Designing a nanobody against a head decoration protein

The target was a head decoration protein, a type of protein that sits on the outside of a bacteriophage capsid. Its binding site consisted of short stretches of strand and the neighbouring loops, a surface rich in alanine, glycine and threonine.

Target sequence: MTVTAKPLIEGKLAENAQTTQYTATGVRTIIDKFTGNNSSGAPATLTINLVPSASAAGTSNQVVSKTLAAGETYTFPEVVGHVLAAGDFISTLAGTASAISIRSSGREIN

Starting nanobody sequence: EVQLVESGGGLVQAGGSLRLSCAASGFTVRFNDMYWYRQAPGKEREWVAAISDDGTIYYADSVKGRFTISRDNSKNTVYLQMNSLKPEDTAVYYCNVNLIDFSGRSYSYWGQGTQVTVSS

Predicted starting complex, target first:
């Protein structure tokens, strides 16, 4: 058994399209941190799905939809601590382009 | 077809009040975050107020305490009550929504705007 601590999502601006950010390829993953910051001048919404392998992101696997105020940083406790089985993935959708940066870290177990 | 139609703008003296309306069609206001923006001549469009789908309300610092956003779900309409108006509030006011299509992409929709002019 090998445990590797690593970024799951490198820092980036979340897309205004439903976008796969990380897939637990051949591993089991524990999400340790997920941070979002709204650097735009208006409130903006980020939706995060934890999606089972071979499924599409949708309402059945949405774990949070959060509106961040202008300048707000949020640490997404709704996501932290969840386990991704092999093939499961993190998917995000920002309501506003170029508003919210995201970053995530965790442990891959194989 | 998604449409947003603003109304209620006009000429008002400083210290006066106006109420803007944004009539929405092609989507349901109750289930979406709704935004008001404004754009003064020669300036970039700036955010003013928002009401999220869960009813949480946000204001820009420049309008807190003077403006009130609200919605009437039965009329599919969002309102902006503007009190204690200042010449700096002179702008075209726009209603905005971001909607997600069936492919998972968010698109921004804007009304035509309504002019608010505040004379000193």
């Amino acid at each position: 058994m090998t445990v590797t601590a690593k970024p799951l999502i490198e820092g980036k601006l979340a897309e205004n399209a439903q976008t796969t950010q990380y897939t637990a390829t051949g591993v089991r993953t524990i999400i340790d941190k997920f941070t979002g910051n709204n650097s735009s001048g208006a409130p903006a919404t980020l939706t995060i799905n934890l999606v089972p392998s071979a499924s599409a992101a949708g309402t059945s696997n949405q774990v949070v939809s959060k509106t961040l105020a202008a300048g707000e940083t949020y640490t997404f406790p709704e996501v932290v601590g969840h386990v991704l089985a092999a093939g499961d993935f993190i998917s995000t959708l920002a309501g506003t382009a170029s508003a919210i940066s995201i970053r995530s870290s965790g442990r891959e177990i194989n | 077809e998604v449409q947003l139609v603003e109304s209620g703008g006009g000429l008002v003296q400083a210290g006066g009040s106006l109420r803007l309306s944004c009539a929405a069609s092609g989507f349901t206001v109750r289930f979406n975050d709704m935004y008001w923006y404004r754009q003064a001549p020669g300036k970039e469009r700036e955010w003013v107020a928002a009401i999220s789908d869960d009813g949480t309300i946000y204001y820009a610092d420049s309008v807190k305490g003077r403006f009130t956003i609200s919605r009437d779900n039965s009329k599919n309409t969002v309102y902006l009550q503007m009190n204690s108006l200042k010449p700096e509030d002179t702008a075209v006011y726009y209603c905005n929504v971001n909607l997600i299509d069936f492919s998972g992409r968010s698109y921004s929709y804007w009304g035509q705007g309504t002019q608010v002019t505040v004379s000193s």

All structures and binding outcomes described here were computed rather than measured. Residues are numbered sequentially along each chain, not by an antibody scheme.

In the starting model, nanobody residues Y35, W47 and Y58 gathered around target P43, while the third binding loop, CDR3, lay along target N16 to Q18 and L93 to T96. Each new design was made by substitution in the working design, meaning the nanobody with the most favorable prediction so far.

Design 1. G104D and S106H were made together in CDR3. G104 had formed a backbone-to-backbone hydrogen bond with target Q18, and S106 had rested against target N16 and G95, hydrogen bonding to both. The pair was predicted to diminish binding greatly and was dropped. No reliable bound arrangement emerged. A histidine ring may have been too large for the serine's space, although the aspartate could also have contributed.

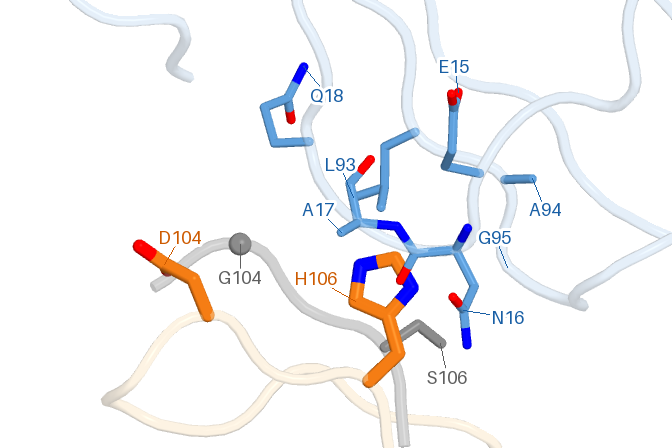
S106H and G104D are overlaid on the earlier pose near target N16, Q18 and G95, with old side chains gray, new ones orange and target residues blue. Throughout, dashed lines are the polar contacts of just the one model drawn; the text follows the consensus of the predictions, so the two can differ.

Design 2. Y58W and N98W introduced two tryptophans. In CDR2, Y58 had contacted target P43, T67 and A69 and hydrogen bonded to the T67 backbone; in CDR3, N98 had hydrogen bonded to target T96. Computed binding went up, and this became the working design. W58 lay against target P43 and T67, W98 covered target G95, T96 and A97, and the nanobody's W47 now reached target G41. Broad rings resting on small residues may have outweighed the lost hydrogen bonds, but neither substitution could be credited alone.

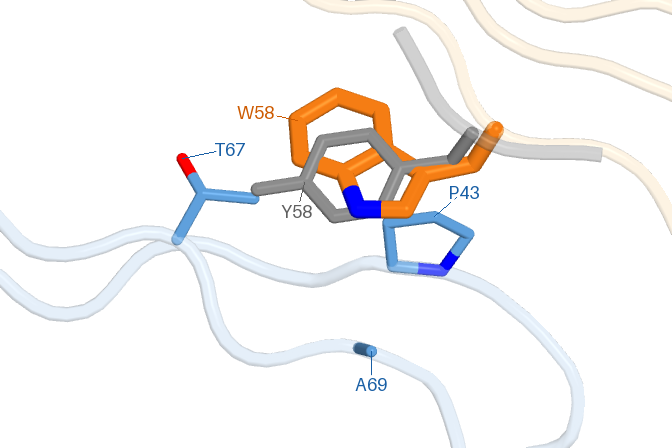
Y58W is shown beside target P43, T67 and A69.

Design 3. R105K changed the residue lying against target A17, and S106L replaced the serine bonded to target N16 and G95. The predicted effect was strongly negative, so neither was kept. The model could not place the nanobody with confidence. Lysine preserves arginine's charge, whereas leucine adds bulk and removes a hydroxyl, which made S106L the likelier cause.

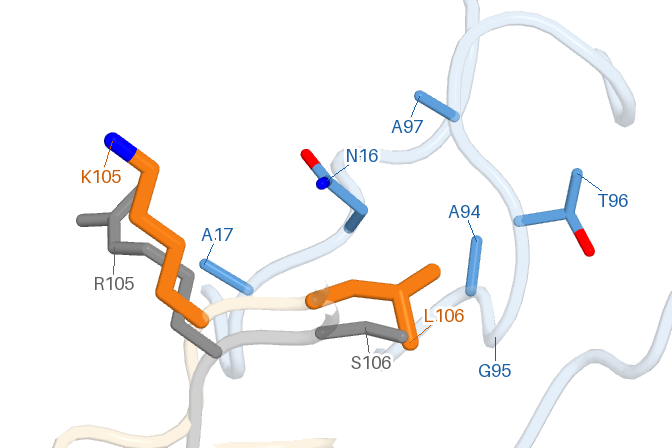
S106L and R105K are overlaid on the earlier pose near target N16, A17 and G95.

Design 4. G104K added a long side chain where glycine had met target Q18 through its backbone alone. This nanobody was predicted to bind more tightly and became the working design. K104 kept the backbone bond, lay along Q18 and formed a hydrogen bond to the backbone of target A57. The gain probably came from adding side-chain contact without disturbing the backbone pairing.

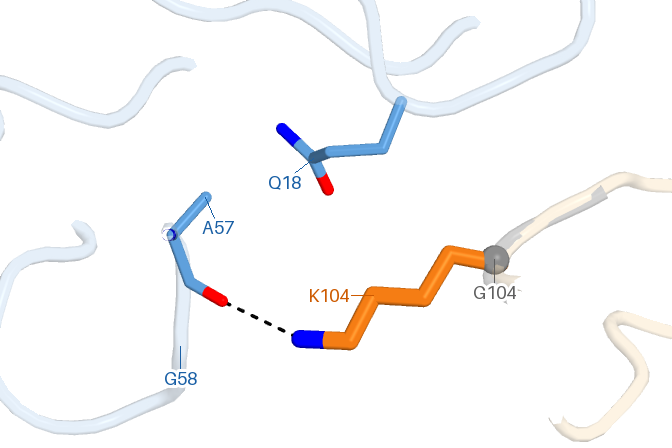
G104K is shown with target Q18, A57 and G58.

Design 5. K104L and R105A removed two positive charges from CDR3. K104 had engaged target Q18 and A57, and R105 had touched target A17. Computed binding went down, and the working design stood. L104 retained the contacts with Q18 but not the bond to A57, while the nanobody's A105 still touched A17. The lost bond, the shorter side chain at 105 or the change in charge could each have been responsible.

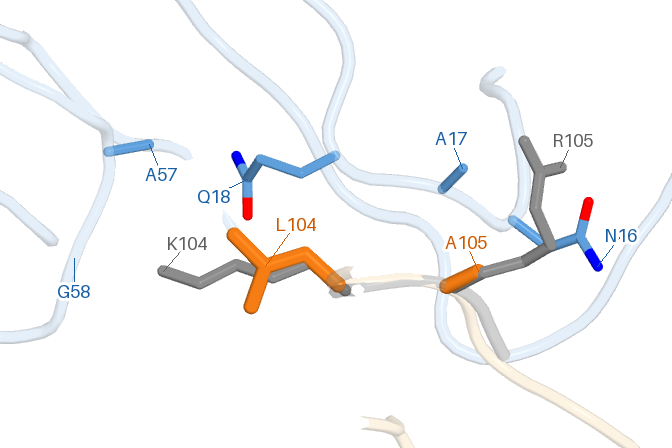
K104L and R105A are shown near target A17, Q18 and A57.

Design 6. S106L was made by itself, replacing the serine that sat against target N16 and G95. It was predicted to diminish binding severely and was discarded. No trustworthy model of the complex resulted. Leucine alone was thus enough to cause a loss like that in design 3, probably because it could not fit where the two backbones approached closely.

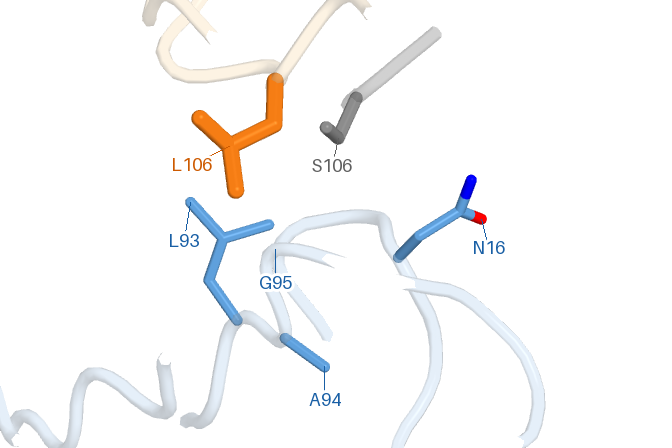
S106L is shown with target N16, L93, A94 and G95.

Design 7. S106I put isoleucine in place of the same serine, with its hydrogen bonds to target N16 and G95. The nanobody was predicted to bind far more weakly, and serine stayed. Its position on the target was again uncertain. Isoleucine branches closer to the backbone than leucine does, so the shared result suggested that a bulky nonpolar group of either shape was unsuitable.

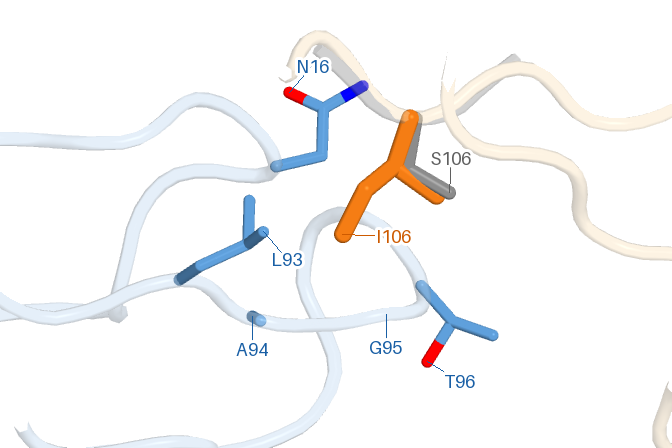
S106I is overlaid on the earlier pose near target N16, A94 and G95.

Design 8. I100V trimmed the residue touching target L93, and K104T shortened the one reaching target Q18 and A57. The predicted effect was negative, and both were set aside. V100 still met L93, but T104 kept only the backbone bond to Q18. Elsewhere in the nanobody, the S103 backbone gained a hydrogen bond to Q18, and S106 no longer pressed against target N16. Shorter side chains plausibly loosened the loop's fit, though their separate shares were unknown.

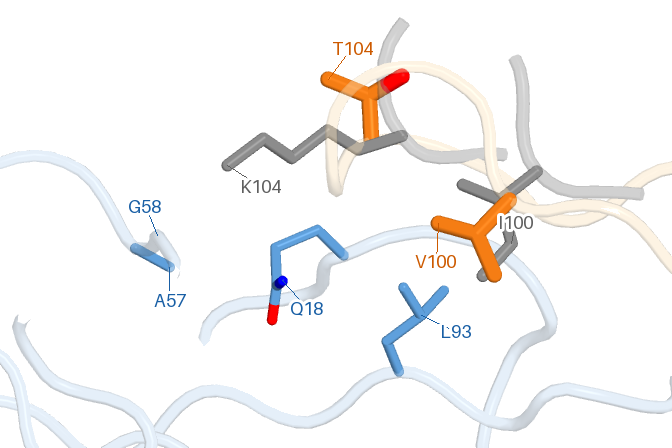
K104T and I100V are shown with target Q18, A57 and L93.

Design 9. D33I, in CDR1, was combined with W58F. D33 had hydrogen bonded to target T45, and W58 had rested on target P43 and T67. Together they were predicted to boost binding, and both entered the working design. I33 only grazed target T45 and T67, whereas F58 contacted target A69 as well as P43 and T67. The smaller ring may have seated better, and removing aspartate may have avoided the cost of partly burying a charge; the pairing left both explanations open.

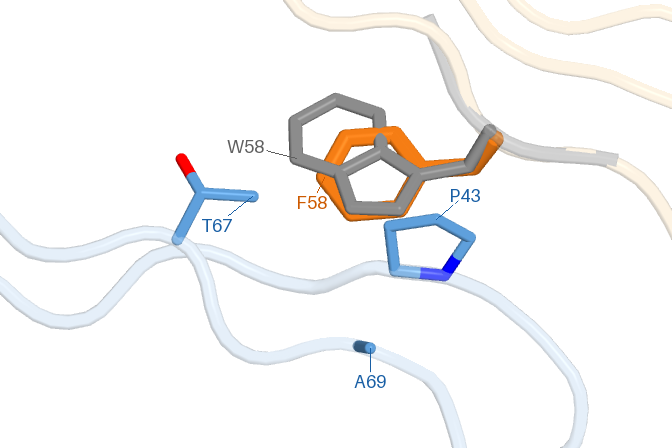
W58F is shown against target P43, T67 and A69.

Design 10. R105L and S106Q replaced the arginine beside target A17 and the serine held against target N16 and G95. Computed binding went down steeply, and the pair was rejected. L105 still touched A17, but Q106 merely brushed N16, with none of the serine's hydrogen bonds. Nanobody K104 also lost its hold on target Q18, as did W47 on target G41. Glutamine is polar, so the likely trouble at 106 was size, which could have pushed the loop out of place.

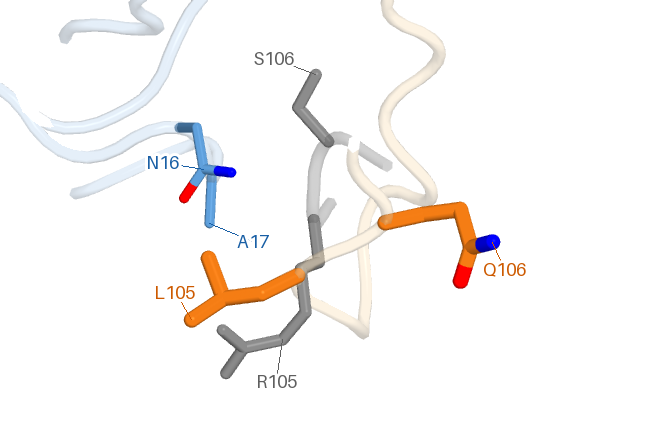
S106Q and R105L are shown near target N16 and A17, with the earlier nanobody overlaid on the new pose.

Design 11. F58M and W98H exchanged two aromatic residues. F58 had covered target P43, T67 and A69, and W98 had spanned target G95 to A97. Predicted binding was about the same, so the working design was retained. M58 touched only P43, while H98 both contacted and hydrogen bonded to G95 and T96. Nanobody I33 settled against target T67, and nanobody A50 lost contact with P43. New polar bonds may have offset the reduced packing, or both positions may simply have been tolerant.

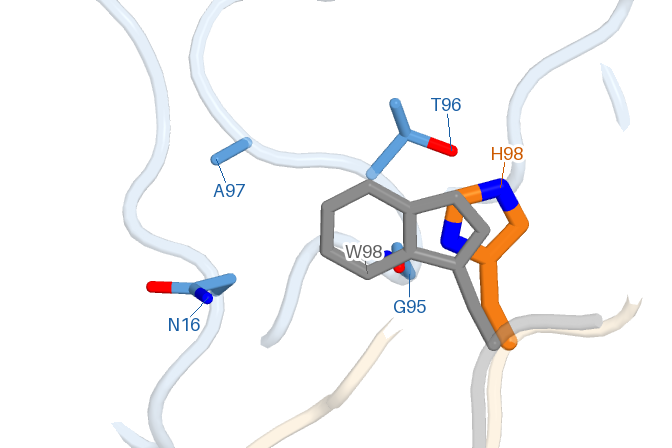
W98H is shown with target N16, G95, T96 and A97.

Design 12. I100V and R105L altered the residues lying against target L93 and A17, respectively. This nanobody was predicted to bind more weakly and was not carried forward. V100 and L105 kept the same partners, so the contacts did not explain the decline. I100V had also been part of design 8, which cast suspicion on valine without isolating its effect.

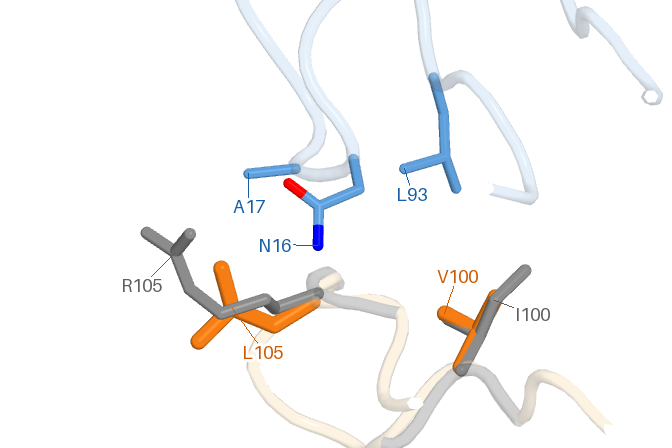
R105L and I100V are shown near target N16, A17 and L93.

Design 13. A50W placed tryptophan in CDR2, where alanine's methyl group had touched target P43. The predicted effect was large and negative, and alanine was kept. No dependable binding geometry was found. Nanobody Y35, W47 and F58 already surrounded that proline, probably leaving too little room for another large ring.

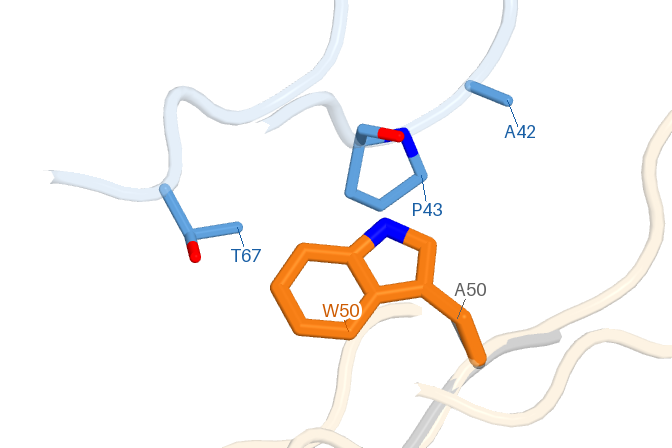
A50W is overlaid on the earlier pose near target A42, P43 and T67.

Design 14. W98N restored the original asparagine where tryptophan had covered target G95 to A97, and S106A removed the hydroxyl from the serine beside target N16 and G95. Computed binding hardly moved, and the working design was unchanged. N98 hydrogen bonded to target T96 and the G95 backbone. A106 kept its backbone bonds to N16 and still touched G95, although it no longer hydrogen bonded to it. Small size therefore seemed more important at 106 than the hydroxyl, and polar contacts at 98 appeared able to stand in for the ring.

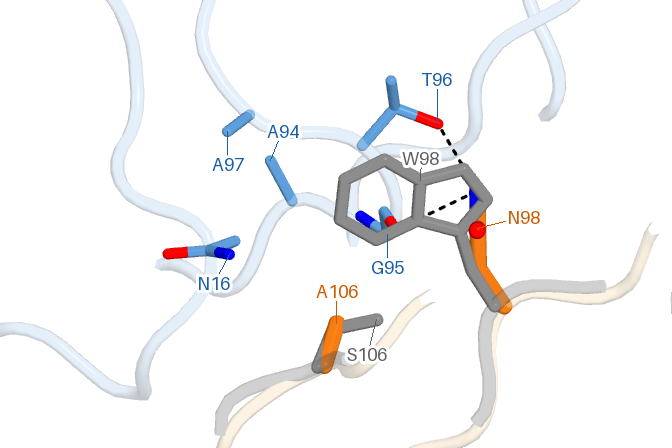
S106A and W98N are shown with target N16, G95, T96 and A97.

Design 15. S106G removed the whole side chain that had nestled against target N16 and G95. The substitution was predicted to diminish binding and was not adopted. G106 retained only the backbone-to-backbone bond with N16. Nanobody W98 traded contact with G95 for contact with N16, and K104 lost its bond to target A57. Glycine probably left a gap and made the loop more flexible, where even alanine's methyl group had offered some support.

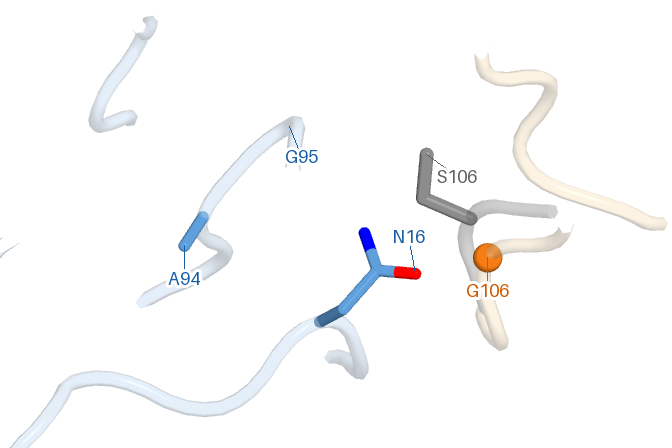
S106G is shown beside target N16, A94 and G95.

Design 16. A50Y changed the alanine touching target P43, and I100P changed the isoleucine touching target L93. Computed binding went down sharply, and neither was retained. The modelled complex was too uncertain for its contacts to be read. Tyrosine may have crowded P43, as suspected for tryptophan in design 13, while proline, which restricts the backbone and lacks an amide hydrogen, may have distorted CDR3.

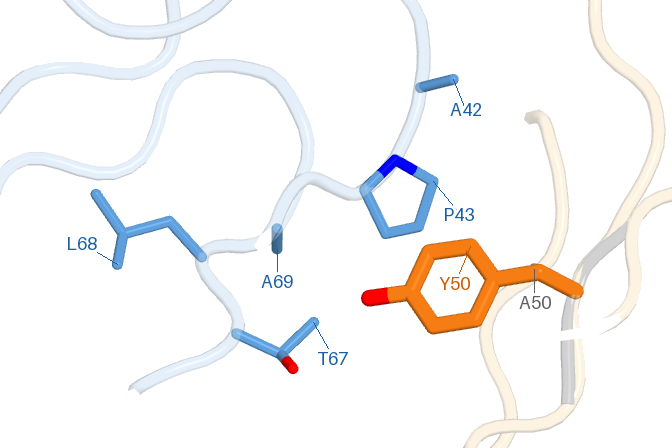
A50Y is overlaid on the earlier pose near target A42, P43, T67 and A69.

Design 17. I33L was paired with K104F. I33 had lightly touched target T45 and T67, and K104 had engaged target Q18 and A57. The predicted effect was neutral, leaving the working design in place. L33 made only glancing contact with target P43, T45 and T67. F104 kept the backbone bond and packing with Q18 but had no bond to A57. This suggested that lying along Q18 mattered more than lysine's charge or its extra hydrogen bond.

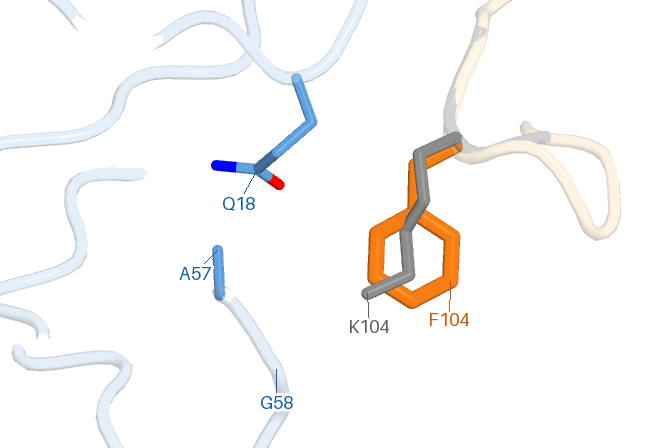
K104F is shown with target Q18, A57 and G58.

Design 18. K104R replaced the lysine contacting target Q18 and A57, and S106A replaced the serine contacting target N16 and G95. The nanobody was predicted to bind about as tightly as before, and the substitutions were not taken up. R104 lost the bond to A57 but kept the Q18 contacts and added a side-chain hydrogen bond to that glutamine. A106 behaved as in design 14. Both changes apparently preserved what the loop needed, a substantial side chain at 104 and a small one at 106.

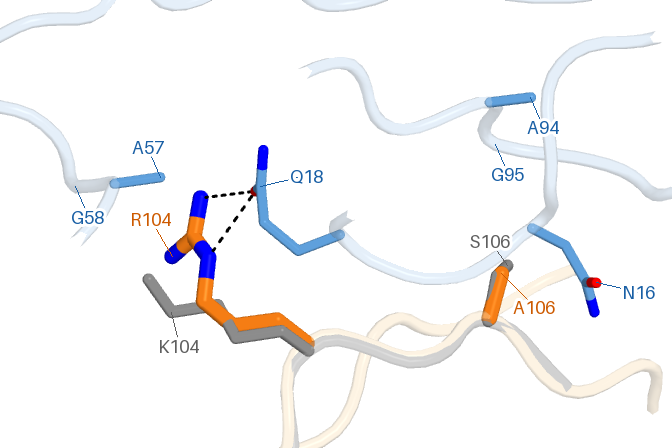
K104R and S106A are shown near target N16, Q18, A57 and G95.

Design 19. I100A cut the side chain resting on target L93 back to a methyl group. The predicted effect was negative, so isoleucine remained. A100 scarcely reached L93, and nanobody K104 lost its bond to target A57. The nonpolar contact with L93 probably contributed directly and also helped to position the rest of CDR3.

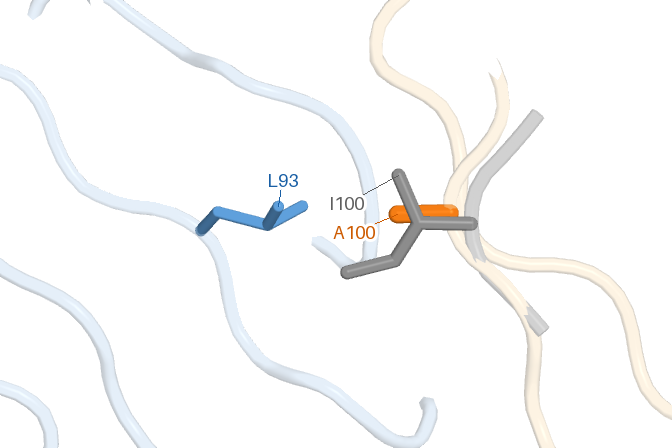
I100A is shown beside target L93.

The best design overall was design 9, which differed from the start by D33I, Y58F, N98W and G104K. It was predicted to bind far more tightly than the starting nanobody, and its interface was modelled with confidence.

Final nanobody sequence: EVQLVESGGGLVQAGGSLRLSCAASGFTVRFNIMYWYRQAPGKEREWVAAISDDGTIFYADSVKGRFTISRDNSKNTVYLQMNSLKPEDTAVYYCNVWLIDFSKRSYSYWGQGTQVTVSS

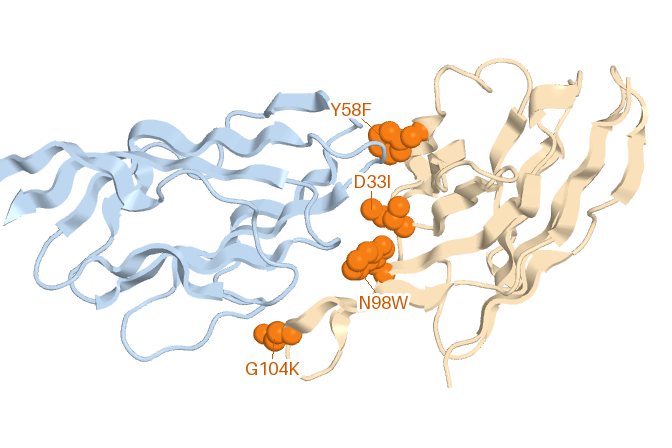
The whole final complex is shown with the target pale blue, the nanobody pale orange and the side chains that differ from the start as orange spheres.

Taken together, the predictions favored a binder that held two patches of this target. At the first, nanobody Y35, W47, A50 and F58 enclosed target P43, with Y35 hydrogen bonding to its backbone. Alanine suited position 50, and phenylalanine at 58 was favored in combination with a nonpolar residue at 33. At the second, CDR3 paired its backbone with target N16 and Q18 through positions 106 and 104. Position 106 called for serine or alanine, 104 for a side chain large enough to lie along Q18, such as lysine, arginine or phenylalanine, and 100 for a nonpolar group of isoleucine's size against target L93. Position 98 was more permissive, accepting either a broad ring or hydrogen-bonding groups beside target G95 and T96. Arginine remained the safest choice at 105, although it was never changed alone. The predictions disfavored shortening 100 or placing glycine at 106, and above all they disfavored large aromatic rings at 50 and side chains bulkier than serine at 106.